# Fitting a small helical binder to PrtN

How can a small protein hold on to a surface that mixes greasy side chains, charges and backbone groups? Burying carbon is favorable, but a polar group stripped of its water needs a new partner. That is the problem posed by this site on the pyocin activator protein PrtN from Rhodobacterales.

Target sequence: MKTLYLLLARYDGKPFIPIDNVLEDFFCGMSKKVFLHKIDSGEIRLPMCRLHPGQKAIKGVSVQDLADYLDACSAAARKELQKKRTIRPDYSHVEPDHLPDGPF

Starting binder, 73 residues: SRLIRELFEYIKRMIERLAIGEGVRDEEFVFKVGRNNVEYLKFMYGLSDREYRELLRMVERFIEELMAELAAQ

Predicted structure:
Amino acid sequence: MKTLYLLLARYDGKPFIPIDNVLEDFFCGMSKKVFLHKIDSGEIRLPMCRLHPGQKAIKGVSVQDLADYLDACSAAARKELQKKRTIRPDYSHVEPDHLPDGPF
Amino acid sequence: SRLIRELFEYIKRMIERLAIGEGVRDEEFVFKVGRNNVEYLKFMYGLSDREYRELLRMVERFIEELMAELAAQ
């Protein structure tokens, strides 16, 4: 998957994405206060940095960290889908639980 | 110097991820990304004009050589 390329294309080749843009584009419907709290607590595993040590410094994330975050989310979702798809009947097992017990 | 080499290695890995890992061959775009990274790091680390130009030259030379190598494959 070309996640880093697609993010860079979206953000005009910029390696640092202001936190307001990340919120709007990927966390629509969440308040900024809640979003920042979840980042600070580690619930959203997205490293956030300030451009300088001032309280008014622009907060943002690197495009690489956002790509890693999105890839991790996609991988976790794919793994959950595979659990649902890879359940196979065990023909060495006499009876599936959800089927009526047959004469076999 | 030591700082500049560390910042160069950071940009180099990002460019390699883009061009090699994701197969991007749009040379103009890769240069744009490299230059934007140098501008960002100049601001973030407070680089002098001399340090900025040194880092920029290193990044542009690396991209030129990398894209030429990839085109030869």

The binder meets the target mainly with its first two helices. All structures and effects on binding described here come from computation rather than measurement.

## 1. L18→D, F29→V and V33→I

Problem: Is a design with L18→D, F29→V and V33→I predicted to bind more tightly or more loosely than the starting one?

Solution: Far more loosely, with no reliable bound structure. In the starting binder, L18 rests against target L4, Y5 and L8, F29 against target Y5, L8 and A9, and V33 against target L8. Putting a charge on this greasy patch while removing a ring is plausibly costly, but the three effects cannot be separated.

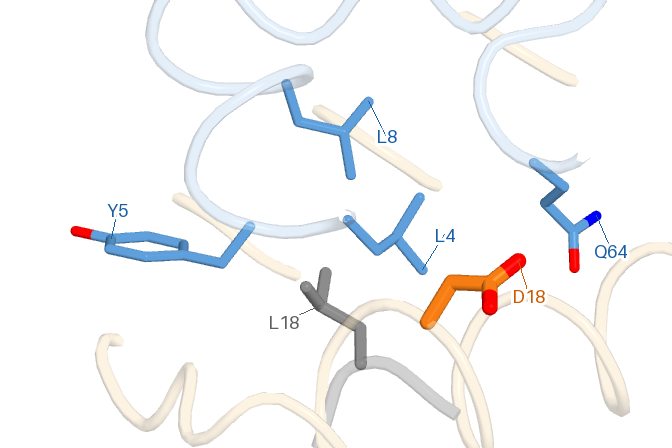
L18→D laid onto the earlier pose beside target L4, Y5 and L8, with the old side chain gray, the new one orange and target residues blue. The close-ups each come from a single predicted structure, whose polar contacts are dashed; the description keeps to bonds found in a majority of the models.

## 2. E22→T

Problem: How would E22→T change the predicted interaction?

Solution: It would weaken it greatly, leaving the binder's placement uncertain. Binder E22 lies against target K2 and L4 and hydrogen-bonds to the backbone of target T3, L4 and Y5. A carboxylate suits the free NH groups at the start of a helix. Threonine is uncharged and probably too short to substitute.

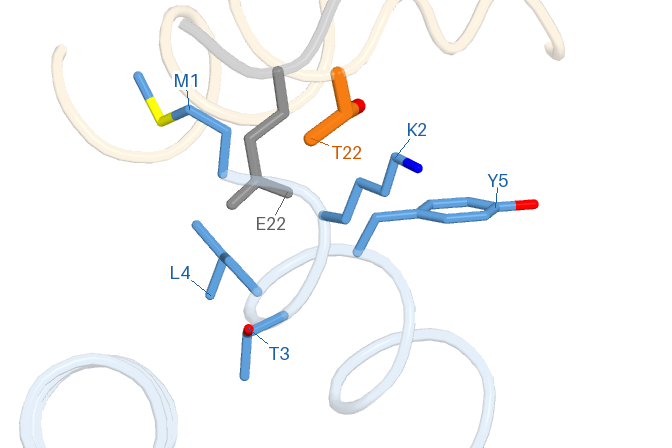
E22→T beside target K2, T3, L4 and Y5.

## 3. L18→K

Problem: Do the predictions make L18→K worth synthesizing for tighter binding?

Solution: No, it is expected to bind much worse, and no dependable complex emerges. Lysine has a long carbon stem, but its charged tip likely makes it a poor replacement for leucine against target L4, Y5 and L8.

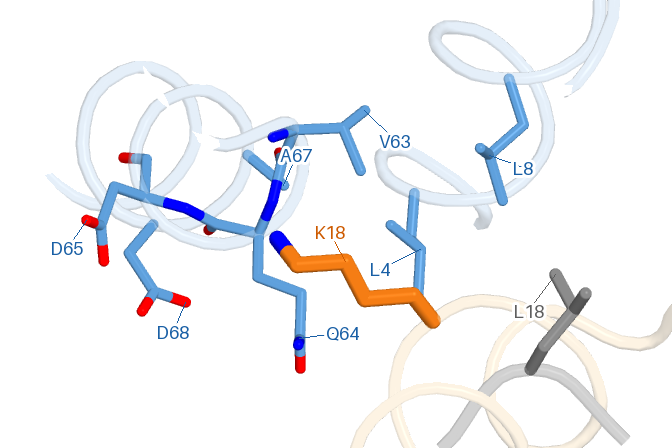
L18→K laid onto the earlier pose, near target L4, L8 and D68.

## 4. E22→R, V24→T and N37→R

Problem: Is predicted binding enhanced by E22→R, V24→T and N37→R together?

Solution: No, it is sharply diminished, and the pose is unresolved. Arginine cannot accept backbone hydrogen bonds as binder E22 does, which may be explanation enough. The other mutations alter V24, which touches target Y5, and N37, which touches target P15; their shares are unknown.

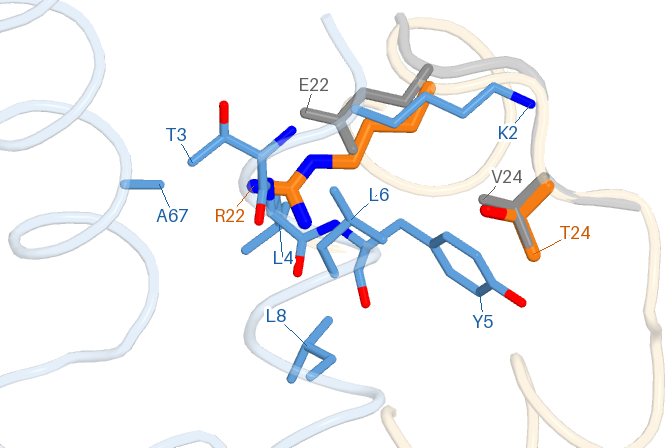
E22→R and V24→T laid onto the earlier pose, near target K2, T3, L4 and Y5.

## 5. F43→E

Problem: Does F43→E give a tighter or a looser binder in the model?

Solution: Tighter, so this becomes the best design so far. Binder F43 leans on target L51, while glutamate touches both L51 and H52. A polar side chain may suit this edge of the site better than a ring, although no new hydrogen bond or salt bridge appears.

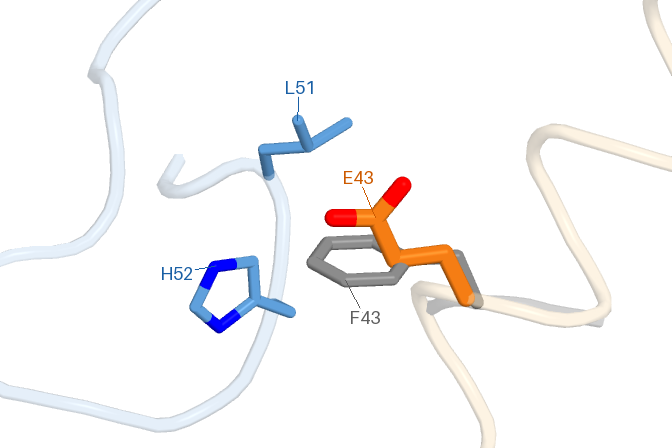
F43→E beside target L51 and H52.

## 6. R17→N, E22→G and K32→L

Problem: How would R17→N, E22→G and K32→L change the computed interaction?

Solution: They would weaken it severely, and the binder finds no convincing position. The design gives up the salt bridges from binder R17 to target D68 and from binder K32 to target D12, along with the carboxylate of E22. Any of these losses could contribute.

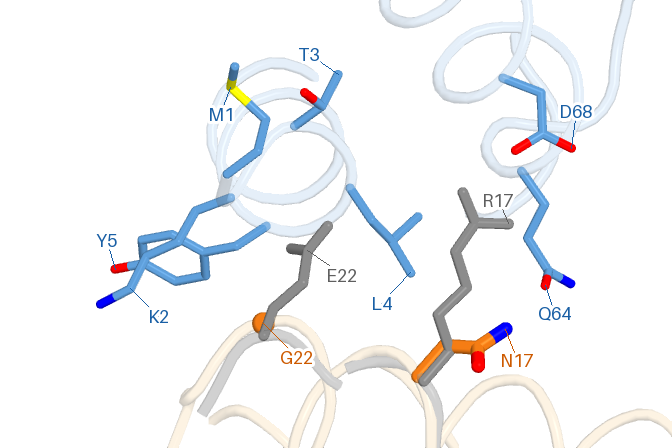
E22→G and R17→N laid onto the earlier pose, near target T3, L4, Y5 and D68.

## 7. L18→T

Problem: Is L18→T a promising design to make, judging by predicted affinity?

Solution: No, it is predicted to bind far worse, without a trustworthy pose. Threonine carries no charge, so charge alone cannot explain the results at this position. Target L4, Y5 and L8 seem to need a sizeable, fully nonpolar partner.

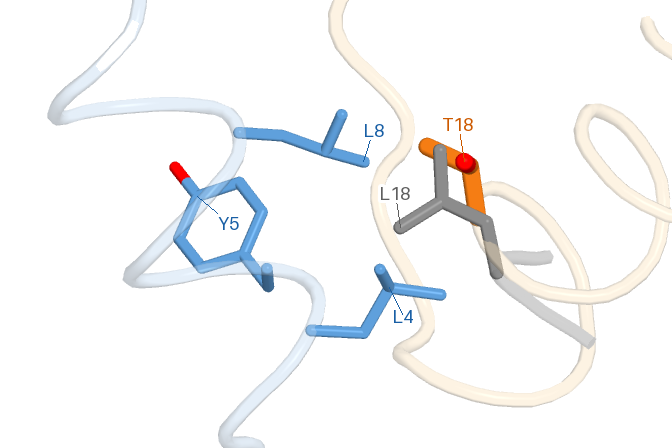
L18→T beside target L4, Y5 and L8.

## 8. F31→L, Y40→F and E51→Q

Problem: Do F31→L, Y40→F and E51→Q enhance modelled binding?

Solution: Yes, and all three join F43→E in the best design so far. The contacts do not explain why. Binder F40 covers target P15, F16 and L51 just as tyrosine does, and binder positions 31 and 51 have no lasting target contact before or after. Binder M14 even loses touch with target P15, and E43 its packing against target H52.

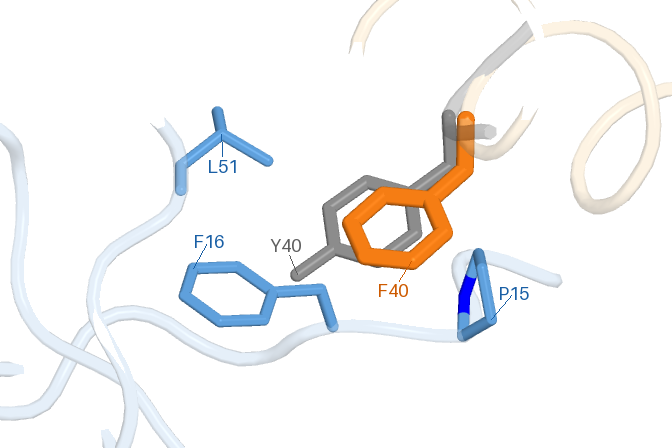
Y40→F beside target P15, F16 and L51.

## 9. K32→R

Problem: Compared with the best design so far, is K32→R predicted to be tighter or looser?

Solution: Looser. Binder K32 lies against target D12 and forms a salt bridge with it, whereas arginine makes no persistent target contact. Binder M14 also slips off target L8. The charge is preserved, so the length and shape of the side chain probably matter too.

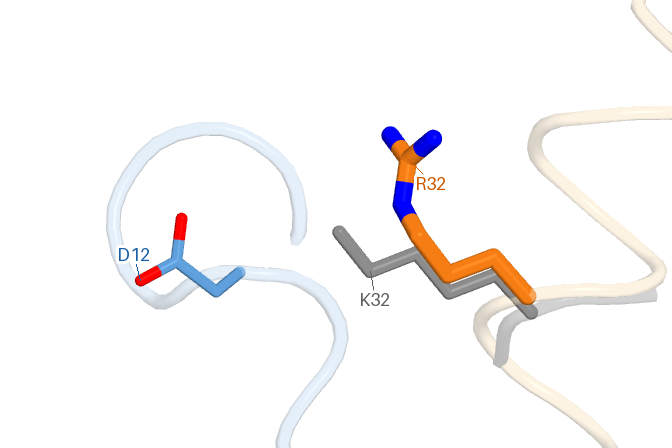
K32→R beside target D12.

## 10. M14→F

Problem: What would M14→F do to the predicted interaction?

Solution: It would strengthen it, and the mutation is kept in the best design so far. Methionine meets target L8 and Q64; phenylalanine retains these and also reaches L4, P15 and V63. The broad ring appears to fill this largely nonpolar hollow more completely. Nearby, binder R17 gains a hydrogen bond to target Q64.

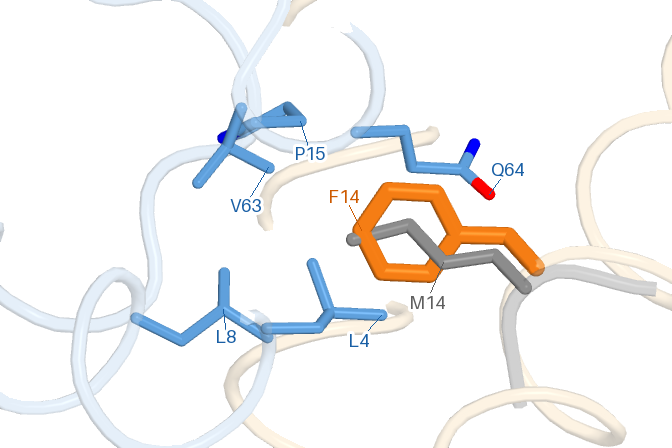
M14→F among target L4, L8, P15, V63 and Q64.

## 11. R17→I

Problem: If the goal is tighter binding, does the model recommend making R17→I?

Solution: No, predicted binding is much worse and the arrangement of the complex is uncertain. Binder R17 rests on target L4, hydrogen-bonds to Q64 and pairs with D68. Isoleucine offers a greasy surface but can supply neither polar interaction.

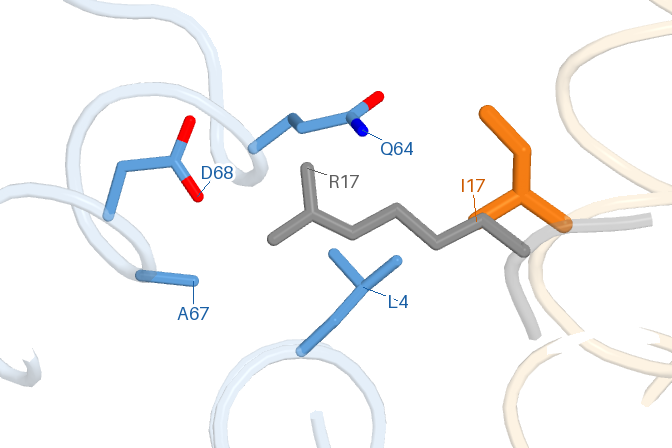
R17→I near target L4, Q64 and D68.

## 12. R17→Q

Problem: Is computed binding enhanced by R17→Q?

Solution: No, it is greatly diminished, with no settled pose. Glutamine can donate hydrogen bonds, but it is shorter than arginine and neutral. Together with isoleucine, it suggests that this position needs reach and a positive charge for target D68.

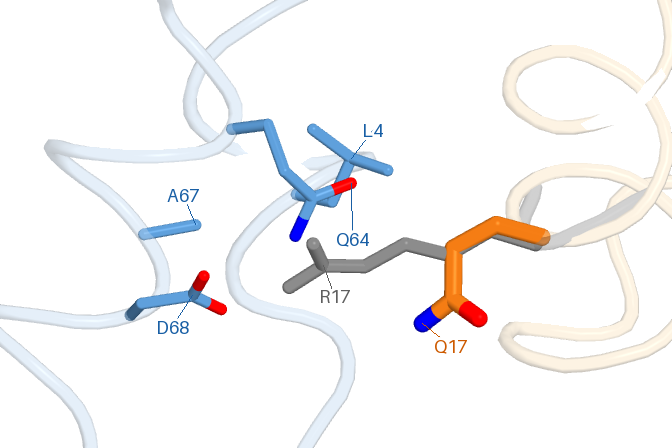
R17→Q near target L4, Q64 and D68.

## 13. Y10→L, F14→N and V33→Y

Problem: Do Y10→L, F14→N and V33→Y make the modelled complex tighter or looser?

Solution: Far looser, and its structure cannot be predicted reliably. Binder Y10 only grazes target Q64. Asparagine withdraws the F14 ring from its hollow, while tyrosine may crowd the spot where binder V33 meets target L8 and G13. No single mutation can be blamed.

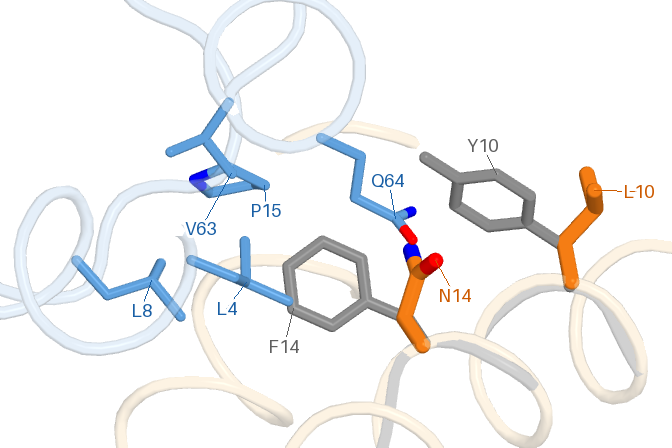
F14→N and Y10→L laid onto the earlier pose, near target L4, L8, P15, V63 and Q64.

## 14. F40→Y

Problem: How would F40→Y, which restores the starting residue, change the predicted interaction?

Solution: It likely would not change it, and F40 stays. Either ring covers target P15, F16 and L51, so the hydroxyl seems unimportant. This casts doubt on Y40→F as the source of the gain in design 8, although the binder has since acquired F14.

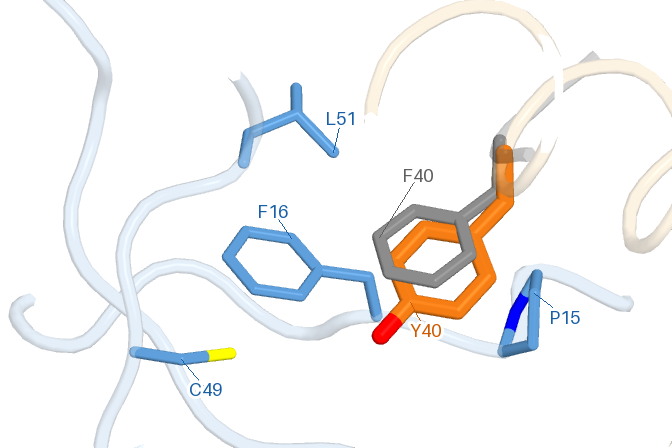
F40→Y beside target P15, F16 and L51.

## 15. F29→S

Problem: Does expected affinity justify synthesizing F29→S?

Solution: No, it is predicted to be far weaker, with no credible bound pose. The ring of binder F29 spans target Y5, L8 and A9. Small, polar serine would presumably leave much of that surface uncovered.

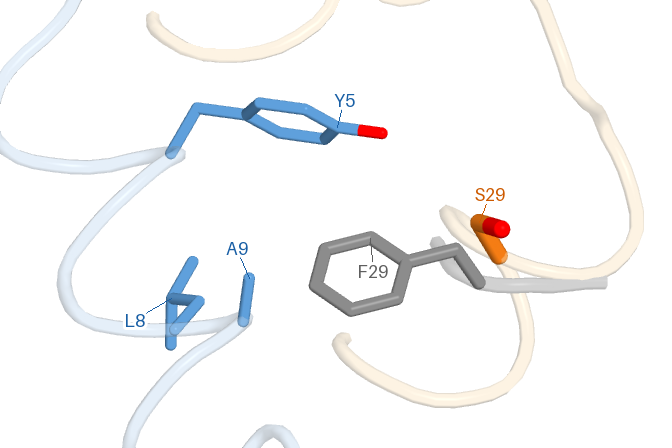
F29→S beside target Y5, L8 and A9.

## 16. K32→N

Problem: Does K32→N enhance predicted binding?

Solution: No, it falls steeply, and the model cannot place the binder with confidence. Asparagine is short and neutral, so it cannot form a salt bridge with target D12. Since arginine also falls short, lysine seems to offer a particular match of charge and geometry.

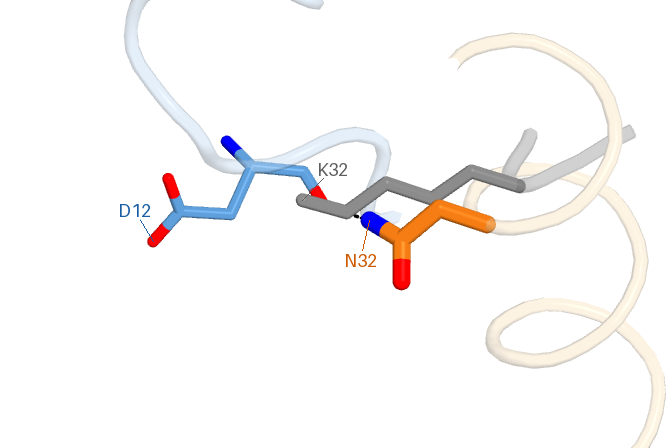
K32→N beside target D12.

## 17. E43→S

Problem: Is the E43→S design expected to bind more tightly or more loosely?

Solution: Neither; predicted affinity roughly matches the best design so far, which keeps E43. By now glutamate only brushes target L51 and H52, and serine does likewise. The gain in design 5 may therefore owe more to removing phenylalanine than to adding a charge.

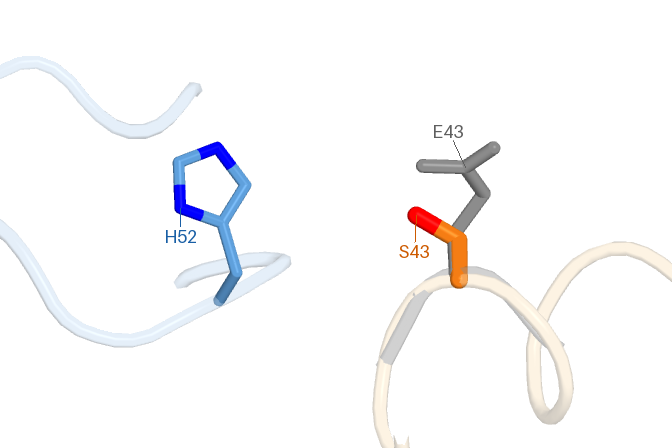
E43→S beside target H52.

## 18. F29→D

Problem: How would F29→D alter the modelled interaction?

Solution: It would weaken it drastically, leaving no well-defined complex. Aspartate removes the ring and brings a charge to target Y5, L8 and A9. Like serine, and valine in design 1, it is much smaller than phenylalanine, which fits a need for broad nonpolar coverage.

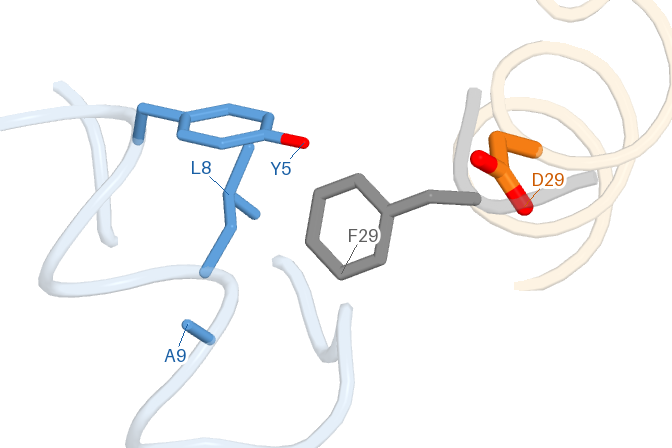
F29→D beside target Y5, L8 and A9.

## What this target wants from a binder

The best design overall is design 10, carrying M14→F, F31→L, Y40→F, F43→E and E51→Q. It has a confidently modelled interface and is predicted to bind far better than the starting binder.

Final sequence: SRLIRELFEYIKRFIERLAIGEGVRDEEFVLKVGRNNVEFLKEMYGLSDRQYRELLRMVERFIEELMAELAAQ

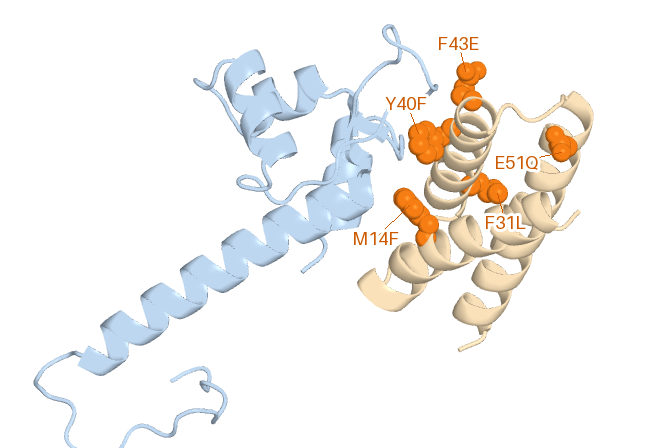
The final complex, with the target pale blue, the binder pale orange and side chains that differ from the start as orange spheres.

The predictions favor a nonpolar center, with binder F14, L18 and F29 gathered around target L8 and its neighbors. At binder position 40, either phenylalanine or tyrosine serves to cover target P15, F16 and L51.

Around that center they favor closely matched polar partners: binder E22 for the backbone of target T3 to Y5, R17 for target Q64 and D68, and K32 for target D12. Binder position 43 accepts glutamate or serine, and glutamate is preferred to phenylalanine. Binder V24, V33, N36 and N37 also touch the target, but none is tested alone.

The predictions argue against small, polar or charged side chains in the center, and against shortening or neutralizing the charged partners around it. Even exchanging lysine for arginine opposite target D12 is computed to cost affinity.